Scientist: The target is an RNA-binding protein from Vagococcus: MAEELLALVLSGQKTGTSSAYQAYEDGDEPLPQVTDLSIILNGQGQPVCLIQTTSVEISPFNQVSEIQAFKEGEGDRTLAYWQTVHQEFWEREFQGSTLTFKPEMLIVYEEFKVIFQ

The starting binder is a nanobody: DVQLVESGGGSVQAGGSLRLSCAASGKISDDDLMGWFRQAPGKEREGVAAGVPSLDVTYYADSVKGRFTVSLDNAENTVYLQMNSLKPEDTALYYCAAMPSRRRGDRVIFRNSYWGQGTQVTVSS

This is the structural model for those sequences.
């Protein structure tokens, strides 16, 4: 995880995170569930904190709310910023694959709280 | 699958010590999260201490840091909680939990918790 995002989690500013739904299908991975615990690793693979998933919602990218963007805590915490950085991120992730970014693609949104740090 | 049985609870005076044990009936991986939780009457269950041996990490609630120590005996498939300098506010039903792990990128995810029935700890003033 990028050090900046991890600092936001540890400060309590970031309490939400998003991933592409297609990544779970392509990887044949189970979706996140409420009550999951996770240890977050830093860029050196070292454990930093333990979080608990408190909410999971799936919605199209173009229907992500201002509240979700605020809880993700990045930049100025606006929806416009969230959309810009996440579109750029997934466009890079999809390079060289059969996937393309679409505004209607499904996003898996998790909310979480830090249990231990 | 895995069954957990706690023991070692009891009554002690403030300042005393207790050692809780959690025996597992199945194989527990060094990658799994092992922890102790507690619940006092009328309160929500709270985390006390947890660790993952393969990551060499242990976590403690602020209220128990320096007083409690979690440890694992691989040979006996048993997790311990050493509780020193006990206070009346430590009075609770103590549960052991184990959670299988799965790595996903920069996260290690723990799901499908196994829980024991709990062991009572009572600390009198």

How does it sit on the target?

Colleague: Every structure and outcome here is a computed prediction, with no laboratory measurement behind it. Numbering is sequential along each chain, not an antibody scheme, and residues are the binder's unless I call them the target's.

CDR3 runs alongside a target strand, with Asp106, Val108 and Phe110 making backbone hydrogen bonds to target Leu41, Ile39 and Leu37, respectively. Arg104, Arg107 and Arg111 form salt bridges with target Glu29, Glu110 and Asp36. In CDR2, Tyr59 rests against target Ile39, Cys49, Leu50, Phe116 and Gln117.

Scientist: With that as the baseline, what's the predicted effect of Tyr59Leu+Arg102Lys+Arg104His on binding?

Colleague: Negative. Leu59 retains only target Leu50 and Phe116, and Lys102 merely grazes target Pro30, where arginine packed. His104 loses the hydrogen bond to target Tyr24 and the salt bridge to target Glu29. The shorter side chains probably lack reach, though their effects can't be separated. The baseline stays.

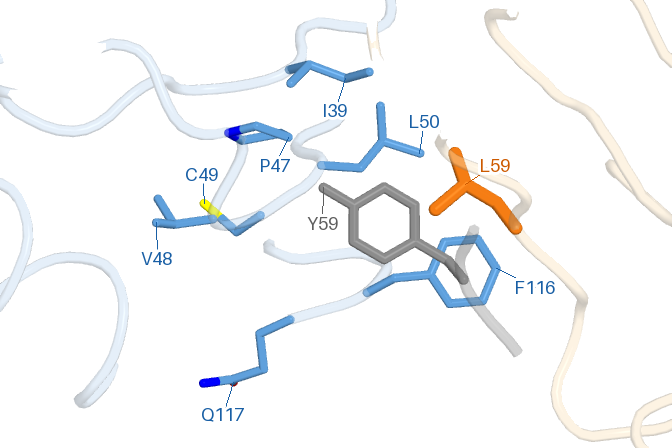
Tyr59Leu near target Ile39, Leu50 and Phe116, with the old side chain gray, the new one orange and target residues blue. Each close-up shows one of several predicted models, with close polar atoms joined by dashes; the description keeps to bonds found in a majority of the models.

Scientist: What's the binding outcome of Thr58Ile+Met99Ile+Arg102Phe?

Colleague: A predicted improvement, and this becomes the baseline. Position 58 has no lasting target contact either way, and Ile99 touches target Leu37 less than methionine did. Phe102 lies against target Pro30, as arginine did. An aromatic face may suit that loop proline better, but no substitution is isolated here.

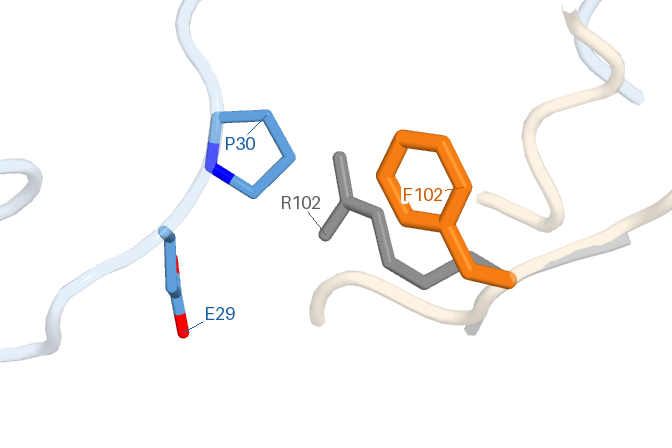
Arg102Phe beside target Glu29 and Pro30.

Scientist: If Val52Ile+Leu55Phe went in, would the complex be more or less stable?

Colleague: Much less stable, by prediction. Both CDR2 residues originally contact target Ile39. Ile52 still does, but Phe55 moves to target Leu41 and Pro47, while Tyr59 loses target Gln117. The added bulk may fit poorly beside the strand, and the pair is dropped.

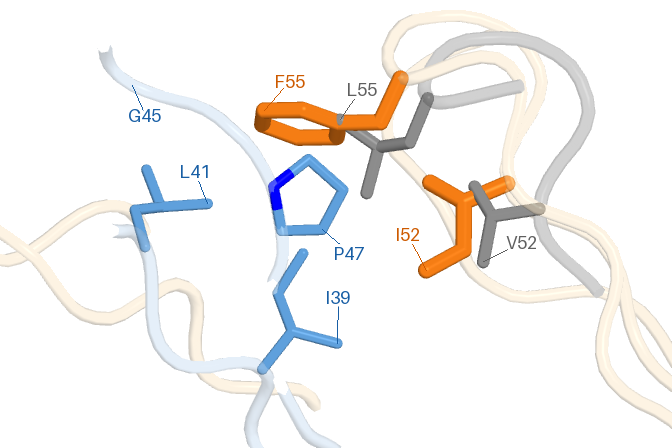
Val52Ile+Leu55Phe with target Ile39, Leu41 and Pro47.

Scientist: What does Arg103Asn+Asp106Val+Ile109Leu do to binding?

Colleague: It greatly weakens predicted binding. In the baseline, Arg103 brushes target Leu41, Asp106 hydrogen-bonds to the backbones of target Met1 and Leu41, and Ile109 rests on target Asp36. The variant can't be placed reliably, so there are no new contacts to explain the loss.

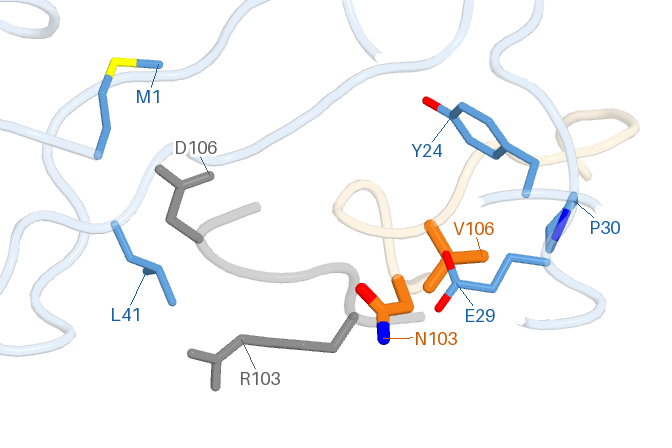
Arg103Asn+Asp106Val laid onto the baseline pose, with target Met1, Tyr24 and Leu41.

Scientist: Frankly, is Ile99Met+Asp106Gly good or bad news for binding?

Colleague: Bad news: modelled binding suffers. The restored Met99 packs against target Leu37 again, and Phe110 gains target Leu50. Gly106 keeps the backbone bond to target Leu41 but lets go of target Met1. Glycine might make this stretch of CDR3 too flexible, though position 99 could also contribute.

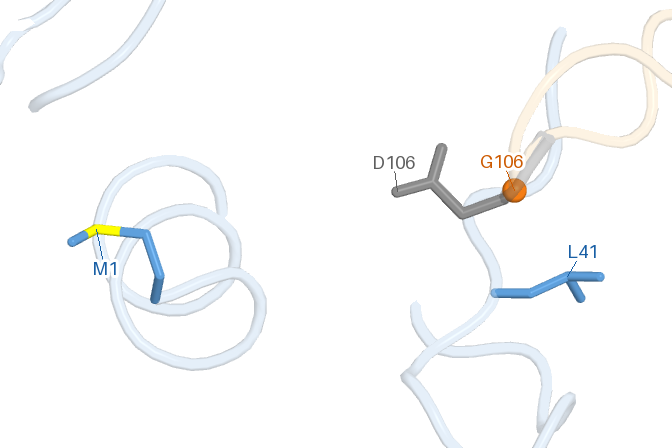
Asp106Gly with target Met1 and Leu41.

Scientist: What's the expected effect of Phe102Leu+Phe110Tyr?

Colleague: Negative. Leu102 gives up target Pro30. Tyr110 keeps its backbone bond and its packing with target Leu37 and Ile39, but loses target Ser38, while Val108 loses target Leu41. New contacts elsewhere, including a hydrogen bond from Tyr59 to the backbone of target Cys49, don't compensate. Either the missing ring at 102 or the added hydroxyl at 110 could be responsible.

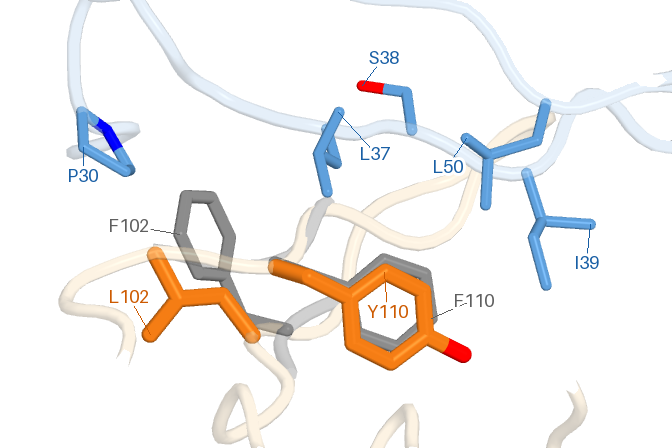
Phe102Leu+Phe110Tyr with target Pro30, Leu37, Ser38 and Ile39.

Scientist: What's the binding outcome of Tyr59Pro?

Colleague: A large predicted reduction. Of the broad patch that tyrosine covers, proline reaches only target Phe116. This lone substitution shows that position 59 matters, probably because a large ring spans that mostly hydrophobic surface. Proline may also distort the binder's backbone.

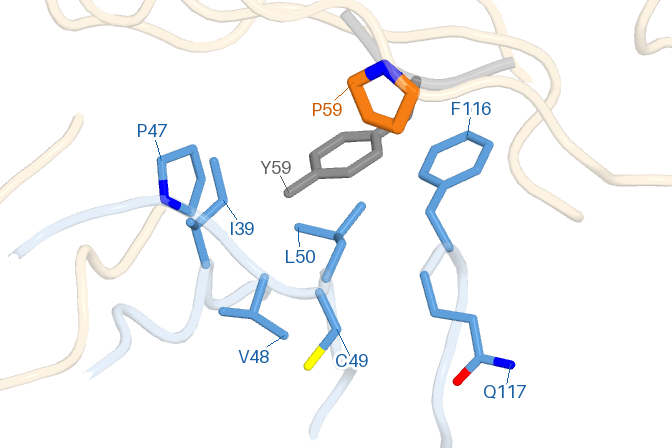
Tyr59Pro with target Ile39, Cys49, Leu50, Phe116 and Gln117.

Scientist: With Arg107Tyr, would the complex be more or less stable?

Colleague: Far less stable in the model. Tyrosine still leans on target Ile40, but the hydrogen bond to target Ser38 and salt bridge to target Glu110 disappear. Nearby contacts shift too, with Arg111 losing its bond to the backbone of target Leu31. This site appears to need arginine's charged, hydrogen-bonding tip as well as packing.

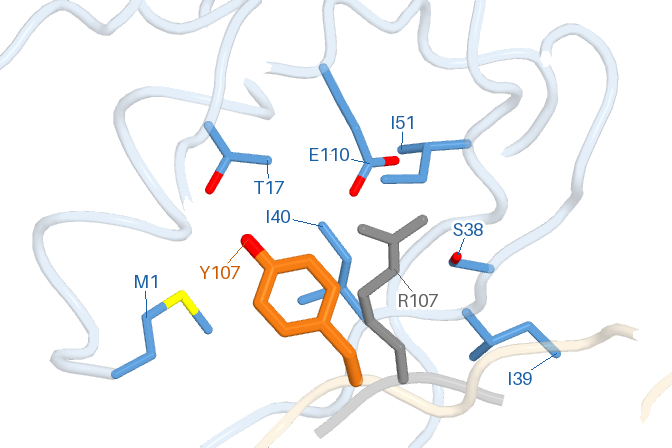
Arg107Tyr with target Ser38, Ile40 and Glu110.

Scientist: What does Asp106Gly+Ile109Pro+Phe110Gln do to binding?

Colleague: It sharply weakens computed binding, leaving no trustworthy pose. The original residues lie along the target strand, with Phe110 covering target Leu37, Ser38 and Ile39. Glycine adds flexibility, proline fits strands poorly and glutamine replaces a hydrophobic ring, so any of them might disrupt the pairing.

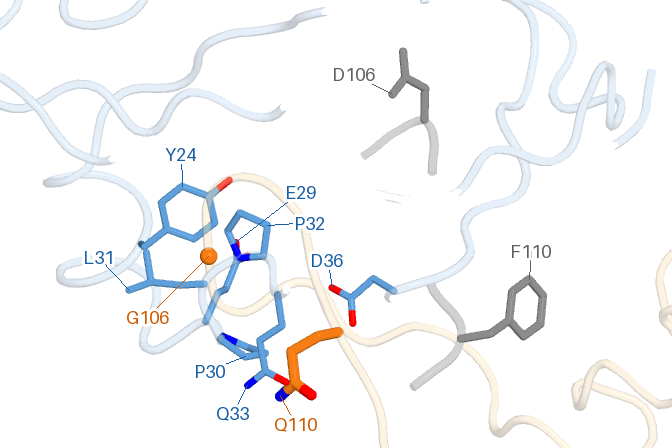
Asp106Gly+Phe110Gln laid onto the baseline pose, with target Tyr24, Glu29, Gln33 and Asp36.

Scientist: What's the news for binding with Phe102Gly+Ile109Tyr?

Colleague: Bad: binding is predicted to fall. Gly102 has no side chain to lay on target Pro30, and Tyr109 contacts target Glu29 instead of Asp36. Arg111 gains a salt bridge to target Glu29 but loses target Leu31 and Gln33. This again fits a useful ring at 102, although the rearrangement around 109 could explain it too.

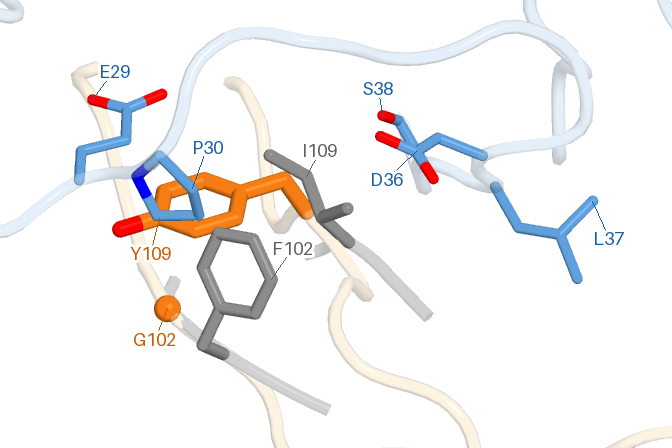
Phe102Gly+Ile109Tyr with target Glu29, Pro30 and Asp36.

Scientist: What's the predicted effect of Asp56Asn+Asp106Asn?

Colleague: Neutral, so the baseline stays. Position 56 has no persistent target contact before or after. Asn106 loses target Met1, but keeps the backbone pairing with target Leu41 and adds another hydrogen bond to that backbone. A negative charge at 106 therefore seems dispensable when a similarly shaped polar group replaces it.

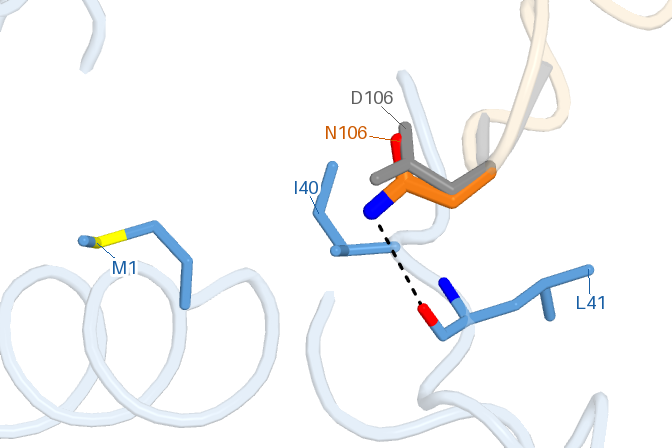
Asp106Asn with target Met1, Ile40 and Leu41.

Scientist: What's the binding outcome of Tyr59Arg+Ile109Arg?

Colleague: A steep predicted reduction. Tyr59 had covered the patch around target Leu50 and Phe116, and Ile109 had touched target Asp36. Burying a charge on that hydrophobic patch is plausibly costly, but the variant's placement is too uncertain to show what either arginine does.

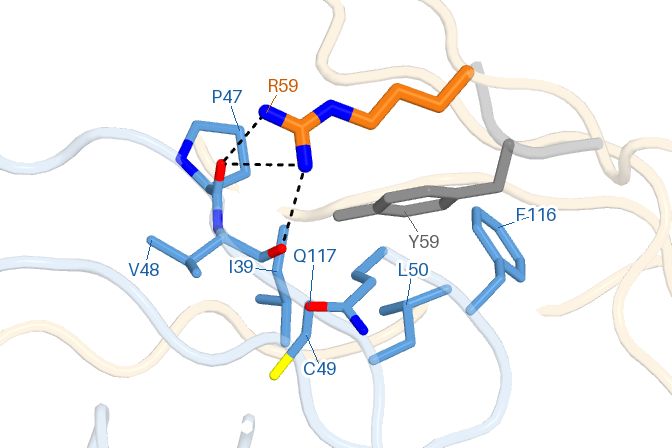
Tyr59Arg with target Ile39, Leu50 and Phe116.

Scientist: Would Asp106Gly+Ile109Val make the complex more or less stable?

Colleague: Much less stable, as modelled. Gly106 again holds target Leu41 and loses target Met1, while Val109 trades target Asp36 for Glu29. Farther away, Tyr59 loses target Cys49 and Gln117, and Phe102 and Arg111 gain contacts with target Glu29. That suggests a broader shift in how the binder sits, which neither substitution can be blamed for alone.

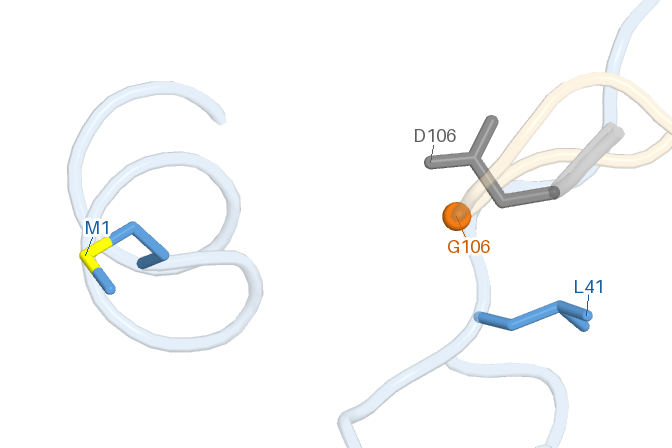
Asp106Gly beside target Met1 and Leu41.

Scientist: What does Asp106Tyr+Phe110His do to binding?

Colleague: It is expected to weaken binding severely. Both original residues pair with the target strand, at its Leu41 and Leu37. Tyrosine may crowd one end, and the more polar histidine may suit target Leu37 and Ile39 poorly. Without a dependable pose, both ideas remain conjecture.

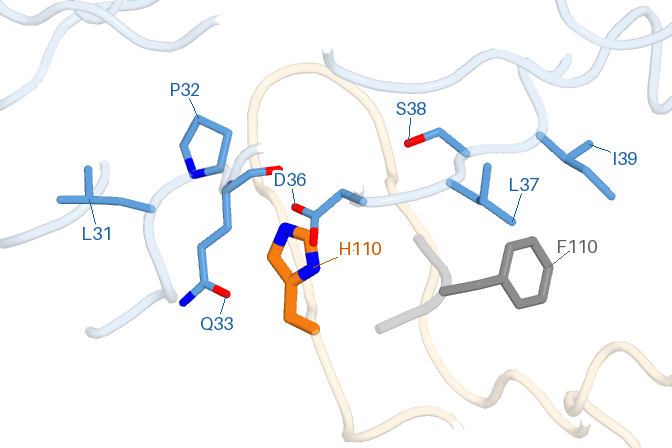
Phe110His laid onto the baseline pose, with target Asp36, Leu37, Ser38 and Ile39.

Scientist: Is Asp32Trp+Pro53Gln good or bad news for binding?

Colleague: Good news: predicted binding rises, and this becomes the baseline. Neither position 32 in CDR1 nor 53 in CDR2 consistently touches the target, before or after. However, neighbouring Leu33 now packs against target Leu50. The loops may settle differently, an indirect benefit that could come from either substitution.

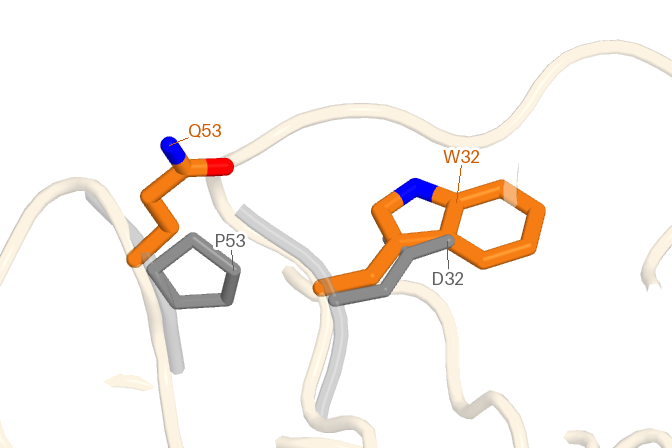
Asp32Trp+Pro53Gln, with no target residue close enough to be drawn.

Scientist: What's the computed effect of Ser113Gly?

Colleague: Positive, and it joins the baseline. Neither serine nor glycine at this CDR3 position holds a target contact, so the contacts don't explain the gain. Glycine may let the loop adopt a more comfortable backbone shape.

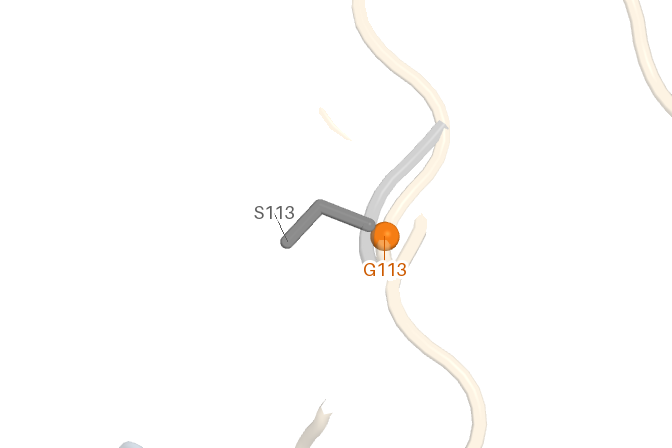
Ser113Gly, with no target residue near enough to show.

Scientist: What's the binding outcome of Arg107Asp+Arg111Leu?

Colleague: A large predicted reduction, so this step is discarded. Asp107 keeps target Ile40 but loses target Ser38 and Glu110. Leu111 only packs against target Asp36, where arginine made a salt bridge and also reached target Leu31 and Gln33. Arg104 switches its salt bridge from target Glu29 to Glu110, and Asp106 loses its backbone bond to target Leu41. Removing positive charges and adding a negative one probably mismatches this acidic surface.

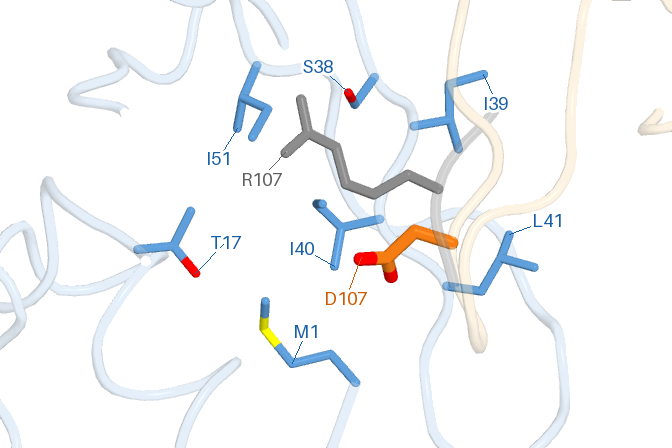
Arg107Asp with target Ser38, Ile40 and Leu41.

Scientist: Which design comes out best overall?

Colleague: The one carrying Asp32Trp+Pro53Gln+Thr58Ile+Met99Ile+Arg102Phe+Ser113Gly. It is predicted to bind far better than the start, with a confidently modelled interface. Its sequence is: DVQLVESGGGSVQAGGSLRLSCAASGKISDDWLMGWFRQAPGKEREGVAAGVQSLDVIYYADSVKGRFTVSLDNAENTVYLQMNSLKPEDTALYYCAAIPSFRRGDRVIFRNGYWGQGTQVTVSS

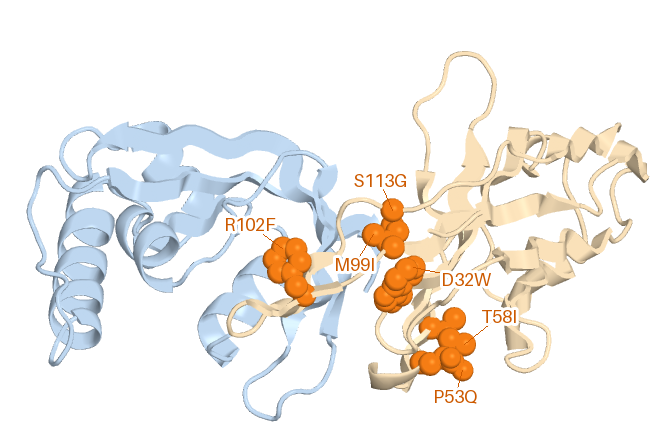
The whole final complex, with the target pale blue, the binder pale orange and side chains that differ from the start as orange spheres.

Scientist: So what does this target want from a binder?

Colleague: The predictions favor a CDR3 whose backbone at 106, 108 and 110 pairs with the target strand from Leu37 to Leu41. The clearest side-chain preferences are Tyr59 on the patch around target Leu50 and Phe116, and Arg107 reaching target Ser38 and Glu110. Combined substitutions also suggest keeping arginines at 104 and 111 for target Glu29 and Asp36, phenylalanines at 102 and 110 for hydrophobic packing, isoleucine at 109, and aspartate or asparagine at 106.

They disfavor shrinking or charging position 59, removing the salt-bridging arginines, enlarging 52 and 55 together, and combinations that put glycine or proline into the paired strand. The predicted gains come from keeping that core intact and adjusting its surroundings, often at positions with no direct hold on the target.